Editing a minibinder against an Acetobacteraceae glycosyltransferase domain protein

The target was an alpha 1,4-glycosyltransferase domain-containing protein from Acetobacteraceae, possibly just one domain of it: MIFQTFYEGCLGPQELACLTSFIKNGHHVIVYSYSHESLPPFLTGRDAREIMNKEKLFALDSGYHKGSYAIFADIFRWELLKQKGGIWIDTDVMCISENWPQSDIFFGYQDSKIINNAVMKFPAGHPLVAEAAEIAHTLGGHCEWGETGPLLLTSLVNKYNLHKYALPEDVFYPAQFWWARNIREEAVSHDKIDEFRRLGSVCIHLWNECLRTDRIDKNSFPQTESLLHHLLKQYNMLAFYEDYAMKMTLRMLLGCH

The starting binder had 63 residues: MARRYNLRGITRREAEELADYLFRRFLRIHGAPEDPEAREELRRRFRAAFFEVVRIELESQRR

The two are predicted to dock like this:
């Protein structure tokens, strides 16, 4: 299947591993970027200017999230689905299955109430995504953190009566957001991934927002035998985190700060 | 970690010598594989990472 995302800046080991996991499961990933020619050659880069003018690009300029493109990426997500349709994935989604839902529209519950927007499929021009894009553009630089994400999607799914396309929690979000630290730090059985697959899971969300809130470095090497460590071993992706650790040591030794 | 290398104008030969020096320091910090083939693979990966870090640092200094 073809998956789409946006990323601006240097891809860290988590982003590299998550995007590569889709390729390792026989899928194709398109990455939109304003610097798309600088992407690793195993990723399919597209010019983000096809979707939004570069003059609209912004990073957060203050607070804990300073330098983050996350709010812009939320706006870009809705605009991409409005213009092109297809499947959106966040860059913290790890693919574990070749066999994804085949419906024309899908999204998933993260819990009993909230529909998460880390994984979404819509046809181009769907009224829900068109309204979401309008709201996200209007809120732009004035929004509170999170206002253009899961709560917006949940509200609009209610408005458009689209709950029949909302998949059970196990499909996209088998590891809950309060497990964000444990995914990388708690030892689990190597059978845990197959247990998820038997429950119908096709991916695992790594919950970057929760890691950032808890001041956990998403790019640090995971604990041996953690869920993330098992995933990296199974797909032969440990090198992304090893190479990142190596580069950080090099920067320290060279005095590059 | 008090030392900051001046990378501006570094020659290829100087960069390769620096990479080899820093690789030995890296092995002291993180340990060396006993298998010679694994050590040589690690050296190749380290050298590639070195030149990438140097390239990025030089590009940031041009601003």
């Amino acid at each position: 299947m073809i998956f789409q995302t946006f990323y601006e800046g240097c891809l860290g080991p988590q982003e590299l591993a998550c995007l590569t996991s889709f390729i390792k499961n026989g899928h194709h990933v398109i990455v939109y970027s304003y610097s798309h020619e600088s992407l690793p050659p195993f990723l399919t880069g597209r010019d983000a200017r096809e979707i939004m003018n570069k003059e609209k690009l912004f990073a957060l300029d203050s607070g804990y999230h300073k330098g983050s493109y996350a709010i812009f990426a939320d706006i870009f997500r809705w605009e991409l689905l409005k213009q092109k349709g297809g499947i959106w994935i966040d860059t913290d989604v790890m693919c574990i299955s070749e066999n994804w839902p085949q419906s024309d529209i899908f999204f998933g519950y993260q819990d009993s109430k909230i529909i998460n927007n880390a994984v979404m499929k819509f046809p181009a021009g769907h009224p829900l995504v068109a309204e979401a894009a309008e709201i996200a553009h209007t809120l732009g630089g004035h929004c509170e953190w999170g206002e253009t994400g899961p709560l917006l999607l949940t509200s609009l799914v209610n408005k458009y009566n689209l709950h029949k396309y909302a998949l059970p929690e196990d499909v996209f979000y088998p590891a809950q957001f309060w497990w964000a630290r444990n995914i990388r730090e708690e030892a689990v059985s190597h059978d845990k991934i197959d247990e998820f697959r038997r429950l119908g899971s096709v991916c695992i969300h790594l919950w970057n927002e929760c890691l950032r809130t808890d001041r956990i470095d998403k790019n640090s090497f995971p604990q041996t035998e953690s869920l993330l460590h098992h995933l990296l071993k199974q797909y032969n992706m440990l090198a992304f985190y090893e190479d990142y650790a190596m580069k950080m040591t090099l920067r320290m030794l060279l005095g590059c700060h | 970690m008090a030392r900051r290398y001046n990378l501006r104008g570094i020659t290829r030969r100087e960069a390769e010598e620096l990479a080899d020096y820093l690789f030995r320091r890296f092995l002291r910090i993180h340990g060396a594989p006993e298998d010679p083939e694994a050590r040589e693979e690690l050296r190749r990966r380290f050298r590639a990472a070195f030149f990438e870090v140097v390239r990025i640092e030089l590009e940031s200094q041009r601003r």

The site was the target's C-terminal helix, Ala239 to Leu254, and the tail ending at His257. Residues numbered 239 and above are the target's throughout, and all others the binder's. Two binder helices lay against a hydrophobic stripe formed by Met246, Leu250, Leu253 and Leu254, flanked by the charges of Glu242, Asp243 and Lys247. Every structure and binding effect here was computed, and none was measured. Each step edited the incumbent, the best design up to then, and was compared with it.

Step 1. A49L + F50Y changed neighbors on the second helix, where Ala49 touched Lys247 and Phe50 covered Leu250 and Leu254. The variant was more likely to bind, by the model, and became the incumbent. Leu49 reached Asp243 and Met246 as well as Lys247, while Tyr50 kept both leucines and Val53 lost touch with Arg251. Broader packing at 49 may have helped, though the tyrosine could equally have been responsible.

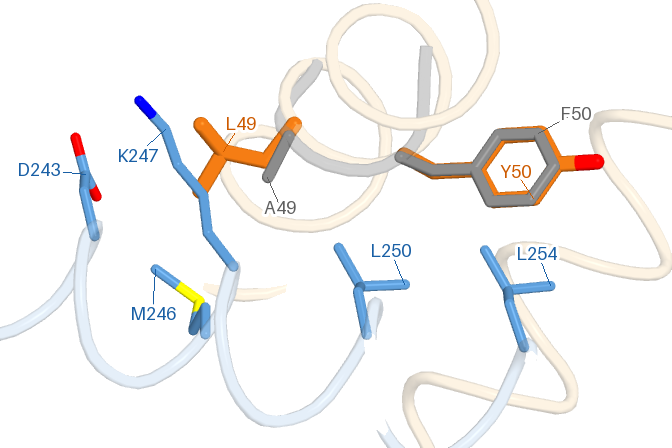
A49L + F50Y beside Asp243, Met246, Lys247, Leu250 and Leu254, with old side chains gray, new ones orange and target residues blue. Throughout, dashed lines are the polar contacts of just the one model drawn; the description keeps to bonds found in a majority of the models.

Step 2. F26M + F46L replaced an aromatic ring on each helix. Phe26 had lain against Met246 and Thr249, and Phe46 against Met246 and Leu250. The pair was predicted to destabilize the complex severely and was dropped. The model found no reliable placement for the binder, suggesting that hydrophobicity alone could not stand in for the shape of one or both rings.

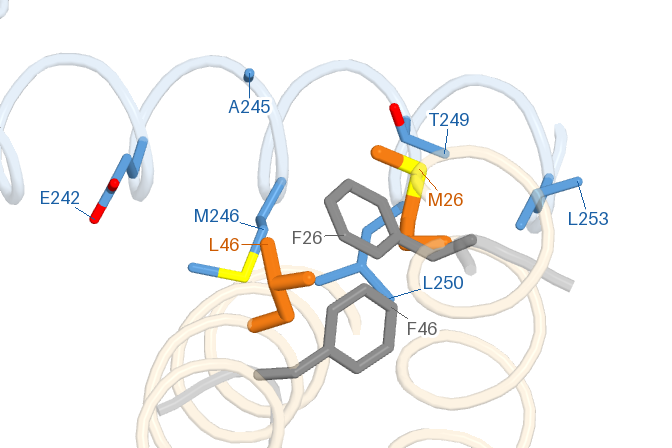
F26M + F46L near Met246, Thr249 and Leu250.

Step 3. L49E + Y50F put an acid where Leu49 met Asp243, Met246 and Lys247, and removed the hydroxyl from the ring over Leu250 and Leu254. The result was far inferior by the score, with no dependable pose. Phe50 had worked in the starting design, so I suspected the glutamate, which would have sat close to the like charge of Asp243.

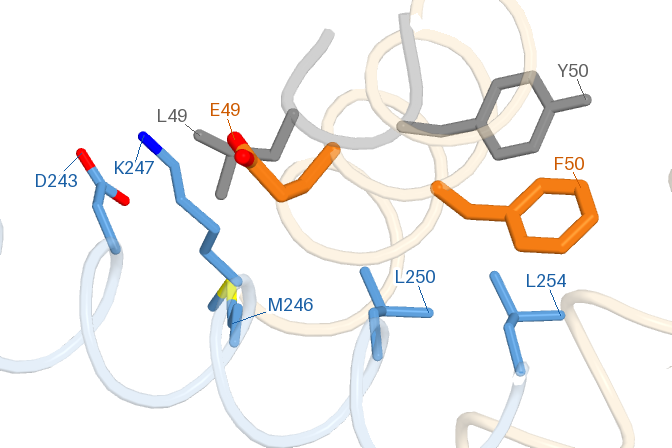
L49E + Y50F with Asp243, Lys247, Leu250 and Leu254.

Step 4. F46R + E57M altered Phe46, on Met246 and Leu250, and Glu57, which rested against Cys256. This design was much less likely to bind, by the model, and could not be placed with confidence. Burying arginine's charge against the hydrophobic stripe seemed the likelier cost, although the methionine was not tested alone.

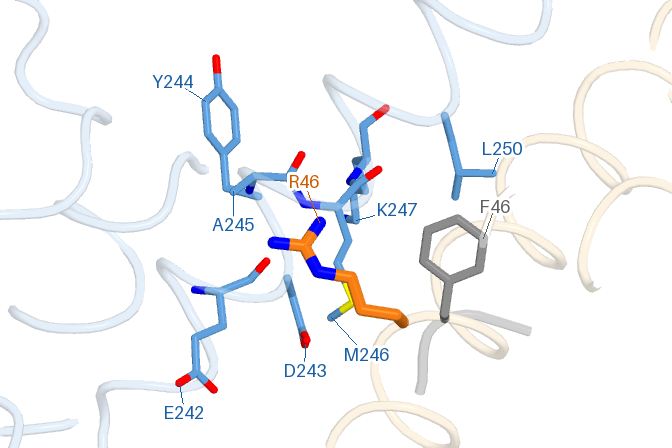
F46R near Met246 and Leu250.

Step 5. L49E + E52L exchanged the chemistry of two positions: Leu49 lay across Asp243, Met246 and Lys247, and Glu52 formed a salt bridge with Lys247. The swap was predicted to be strongly destabilizing and left the binding mode unresolved. An acid one turn earlier apparently could not replace the bridge, and it again would have crowded Asp243.

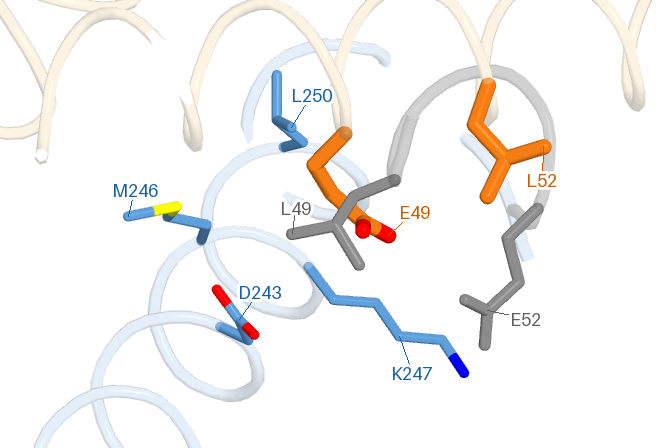
L49E + E52L beside Asp243, Met246 and Lys247.

Step 6. L22E + F26W acted on the first helix. In the incumbent, Leu22 nestled among Leu250, Leu253 and Leu254, and Phe26 met Met246 and Thr249. By the score the variant was far inferior, and no trustworthy complex emerged. A carboxylate among leucines would lose water without gaining a partner, and tryptophan may also have been too bulky.

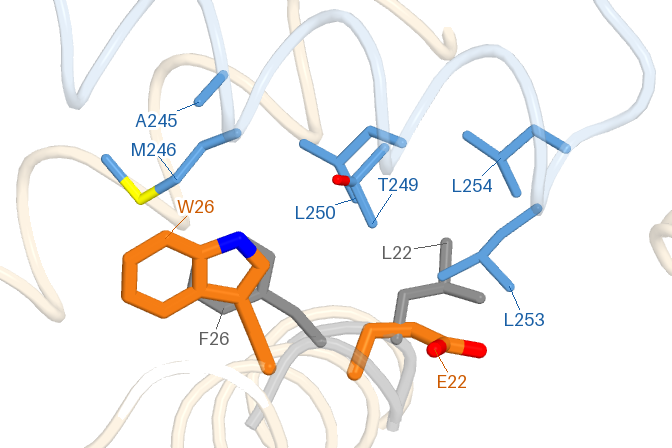
L22E + F26W with Met246, Thr249, Leu250, Leu253 and Leu254.

Step 7. Y50V + V53I shrank the residue covering Leu250 and Leu254 and enlarged the one touching Lys247. Binding became much less likely, by the model, which settled on no clear arrangement. Valine probably left the leucines exposed, and an extra carbon at 53 could hardly make up for a whole ring.

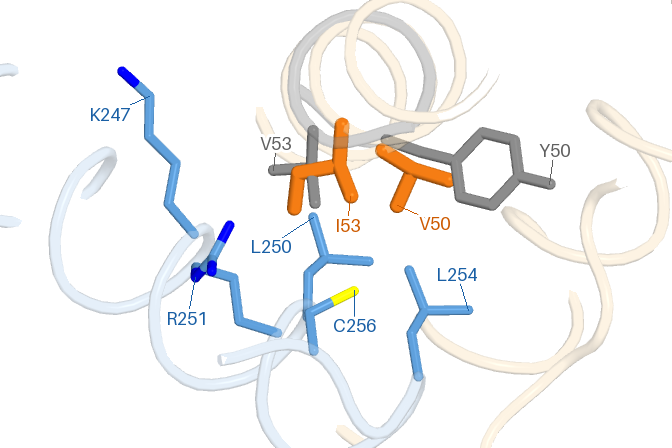
Y50V + V53I near Lys247, Leu250 and Leu254.

Step 8. H30F + L58R changed His30, which hydrogen-bonded to Thr249, and Leu58, which had no consistent contact with the target. The edits were predicted to destabilize the complex greatly, and the pose became uncertain. Phenylalanine cannot make that hydrogen bond, which offered the simplest explanation, though an effect of Arg58 on the binder's own fold remained possible.

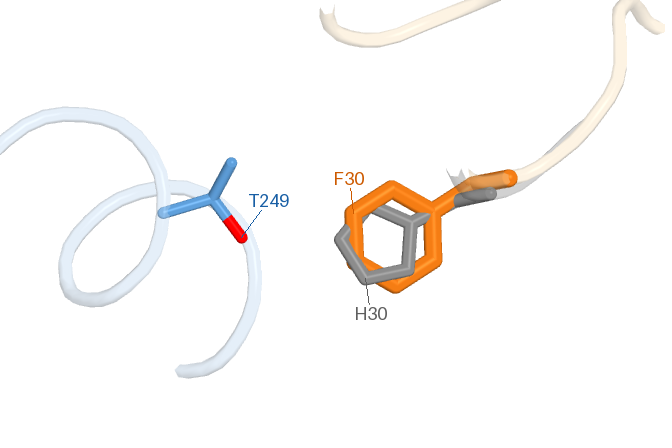
H30F next to Thr249.

Step 9. L49V + E57Y shortened the side chain lying on Asp243, Met246 and Lys247 and put a ring in place of the glutamate against Cys256. The design proved far inferior by the score, without a credible pose. Since the smaller alanine had been tolerated at 49, size was a poor explanation. Valine's branching next to the backbone suits helices poorly and may have mattered, as may Tyr57.

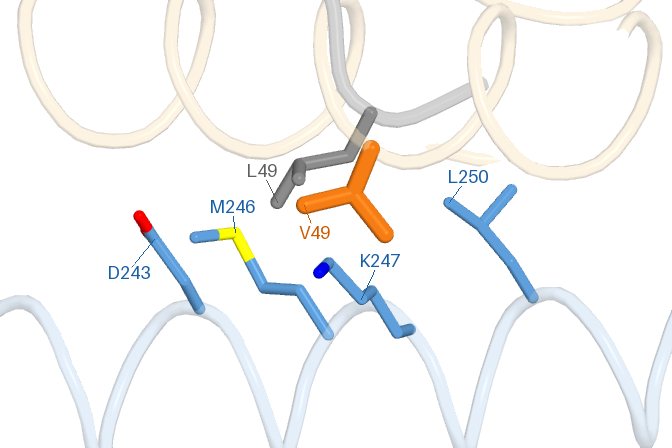
L49V beside Asp243, Met246, Lys247 and Leu250.

Step 10. R25Q + F46Y neutralized Arg25, which leaned on Leu253, and added a hydroxyl to Phe46, over Met246 and Leu250. The variant was far less likely to bind, by the model, and had no well-defined position. The hydroxyl may have lacked room or a polar partner there, though the glutamine's share was unknown.

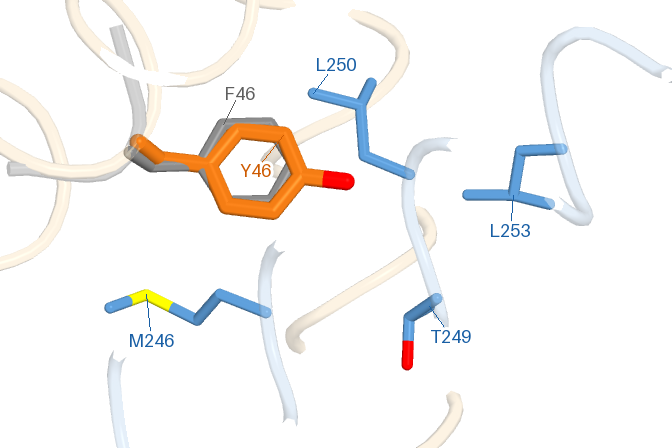
F46Y near Met246, Thr249, Leu250 and Leu253.

Step 11. L7N + R45A changed loop residue Leu7, which only grazed Leu254, and Arg45, which bridged to Glu242 and Asp243 while lying against Met246. A large destabilization was predicted, with no convincing complex. Alanine could supply neither the charge nor the reach of arginine, so the loss at 45 probably weighed more.

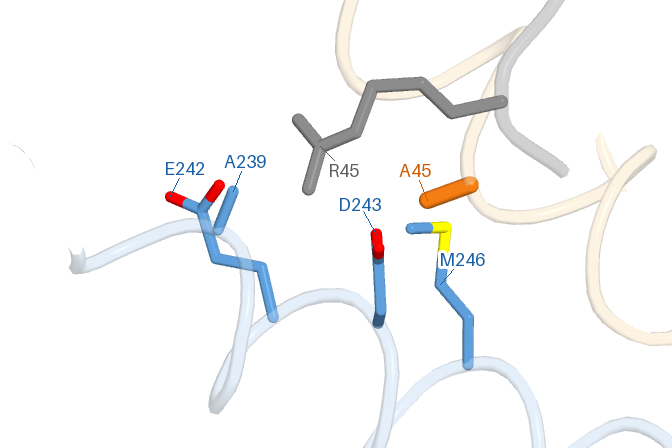
R45A with Ala239, Glu242, Asp243 and Met246.

Step 12. L49A + E57F restored the original alanine where Leu49 touched Asp243, Met246 and Lys247, and replaced Glu57 at Cys256. The variant was superior by the score and took over as incumbent. Ala49 only brushed Met246, Lys247 and Leu250, Phe57 lay against Cys256, and Val53 regained Arg251. A nonpolar ring plausibly suited the cysteine better than an acid did, although methionine and tyrosine there had not rescued earlier pairs. Leucine at 49 was evidently dispensable.

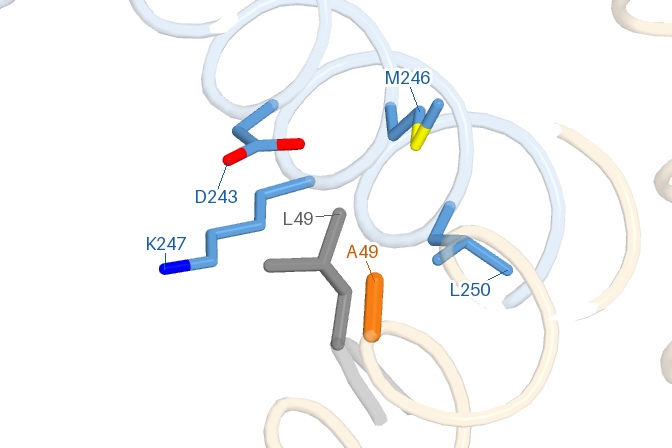
L49A beside Asp243, Met246, Lys247 and Leu250.

Step 13. A49V + V53T enlarged the lightly engaged Ala49 and made Val53 polar where it now met Lys247, Leu250 and Arg251. This was much less likely to bind, by the model, and no firm pose was found. Threonine would have put a hydroxyl into a nonpolar contact, and valine at 49 again came under suspicion.

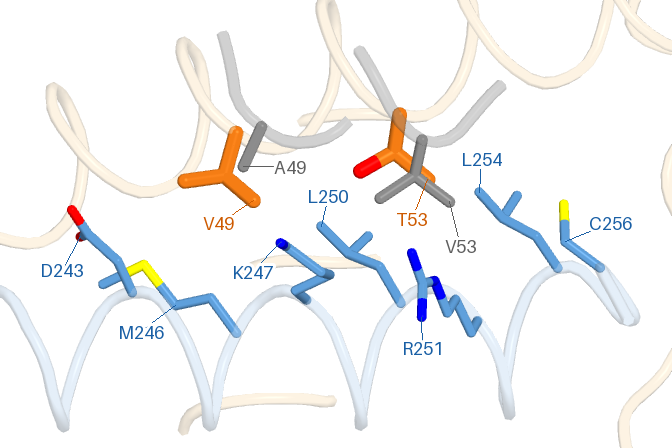
A49V + V53T near Met246, Lys247, Leu250 and Arg251.

Step 14. Y50Q + E52R removed the ring from Leu250 and Leu254 and reversed the charge of Lys247's salt-bridge partner. Together they were predicted to destabilize the complex sharply, leaving its geometry in doubt. Either poorer cover of the leucines or repulsion between arginine and lysine could have been enough.

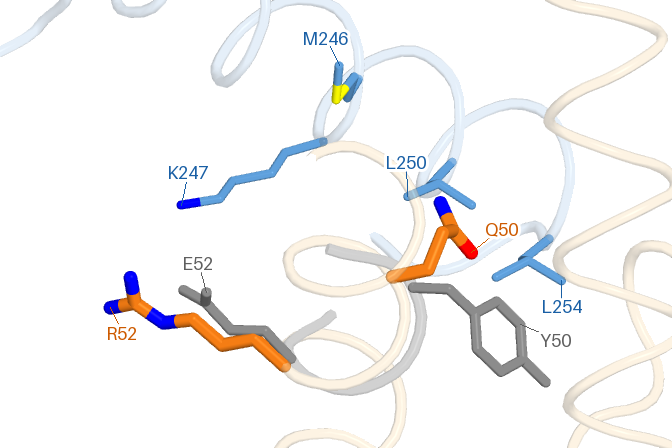
Y50Q + E52R with Lys247, Leu250 and Leu254.

Step 15. A49K + E52G changed Ala49, which skimmed Met246, Lys247 and Leu250, and Glu52, still paired with Lys247. The outcome was far inferior by the score, and the binder could not be reliably positioned. Lys247 would have lost its counter-charge and gained a positive neighbor, while glycine may have loosened the helix.

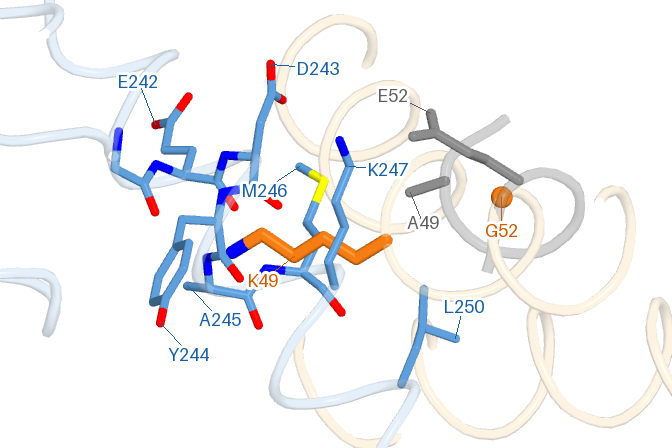
A49K + E52G near Asp243, Met246, Lys247 and Leu250.

Step 16. L22Y + I29L edited Leu22, amid Leu250, Leu253 and Leu254, and Ile29, in marginal contact with Thr249 and Met252. By the model, binding was far less likely, with no assured pose. The change at 29 was conservative, so tyrosine probably overfilled a space that fitted leucine. Like glutamate earlier, it also brought in a polar group.

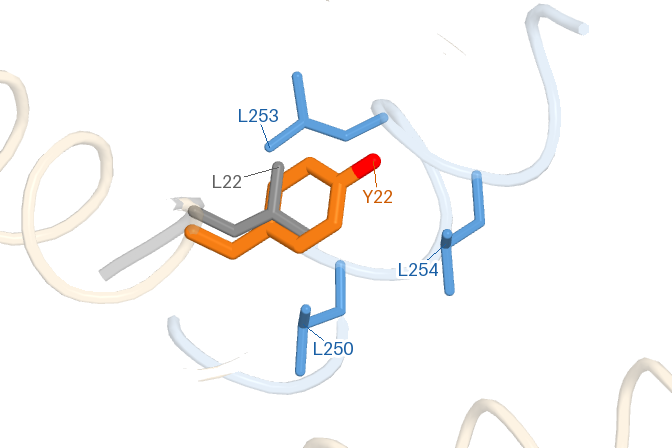
L22Y among Leu250, Leu253 and Leu254.

Step 17. R25E + L42F reversed the charge of Arg25, on Leu253, and enlarged Leu42, on Met246. The pair was predicted to stabilize the complex and was carried forward as the incumbent. Glu25 kept only a glancing contact with Leu253, whereas Phe42 spanned Met246 and Glu242. The wider packing was the likelier benefit, though neither edit was isolated. Arg25 was clearly not essential, which sharpened the suspicion of Tyr46 in step 10.

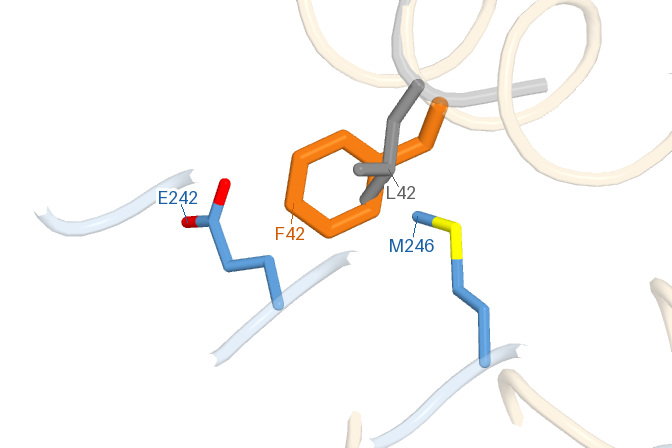
L42F beside Glu242 and Met246.

Step 18. R24E + F51Y changed Arg24 and Phe51, neither of which engaged the target consistently. The variant was about level by the score, so the incumbent stayed. The new side chains also made no lasting contact, which presumably explained the indifference.

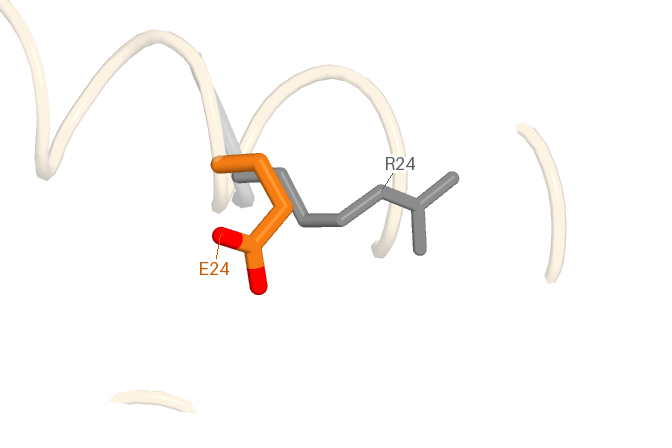
R24E, with no target residue near enough to draw.

The best design came from step 17 and carried R25E + L42F + F50Y + E57F. It had a confidently predicted interface and was far more likely to bind, by the model, than the start.

Its sequence was: MARRYNLRGITRREAEELADYLFREFLRIHGAPEDPEAREEFRRRFRAAYFEVVRIFLESQRR

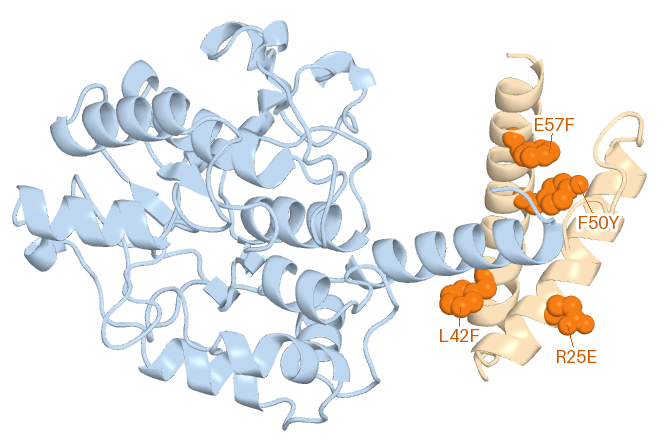
The final complex, with the target pale blue, the binder pale orange and side chains that differ from the start as orange spheres.

The predictions favored close nonpolar cover of the target's hydrophobic stripe: leucine at binder position 22, phenylalanine at 26 and 46, an aromatic ring at 50 and valine at 53, with Tyr5 against Leu254. Phenylalanines at 42 and 57 covered the ends, at Glu242 and Met246 and at Cys256. Along the edges, the model preferred Arg45 facing Glu242 and Asp243, Glu52 facing Lys247, and His30 hydrogen-bonded to Thr249. Position 49 accepted alanine or leucine, and positions 24, 25 and 51 tolerated change.

Because edits came in pairs, individual assignments remained inferences. With that caveat, the predictions argued against charges or hydroxyls at 22, 46 and 53, losing the rings at 26, 46 and 50, valine or a charge at 49, and removing the salt bridges or the hydrogen bond beside the stripe.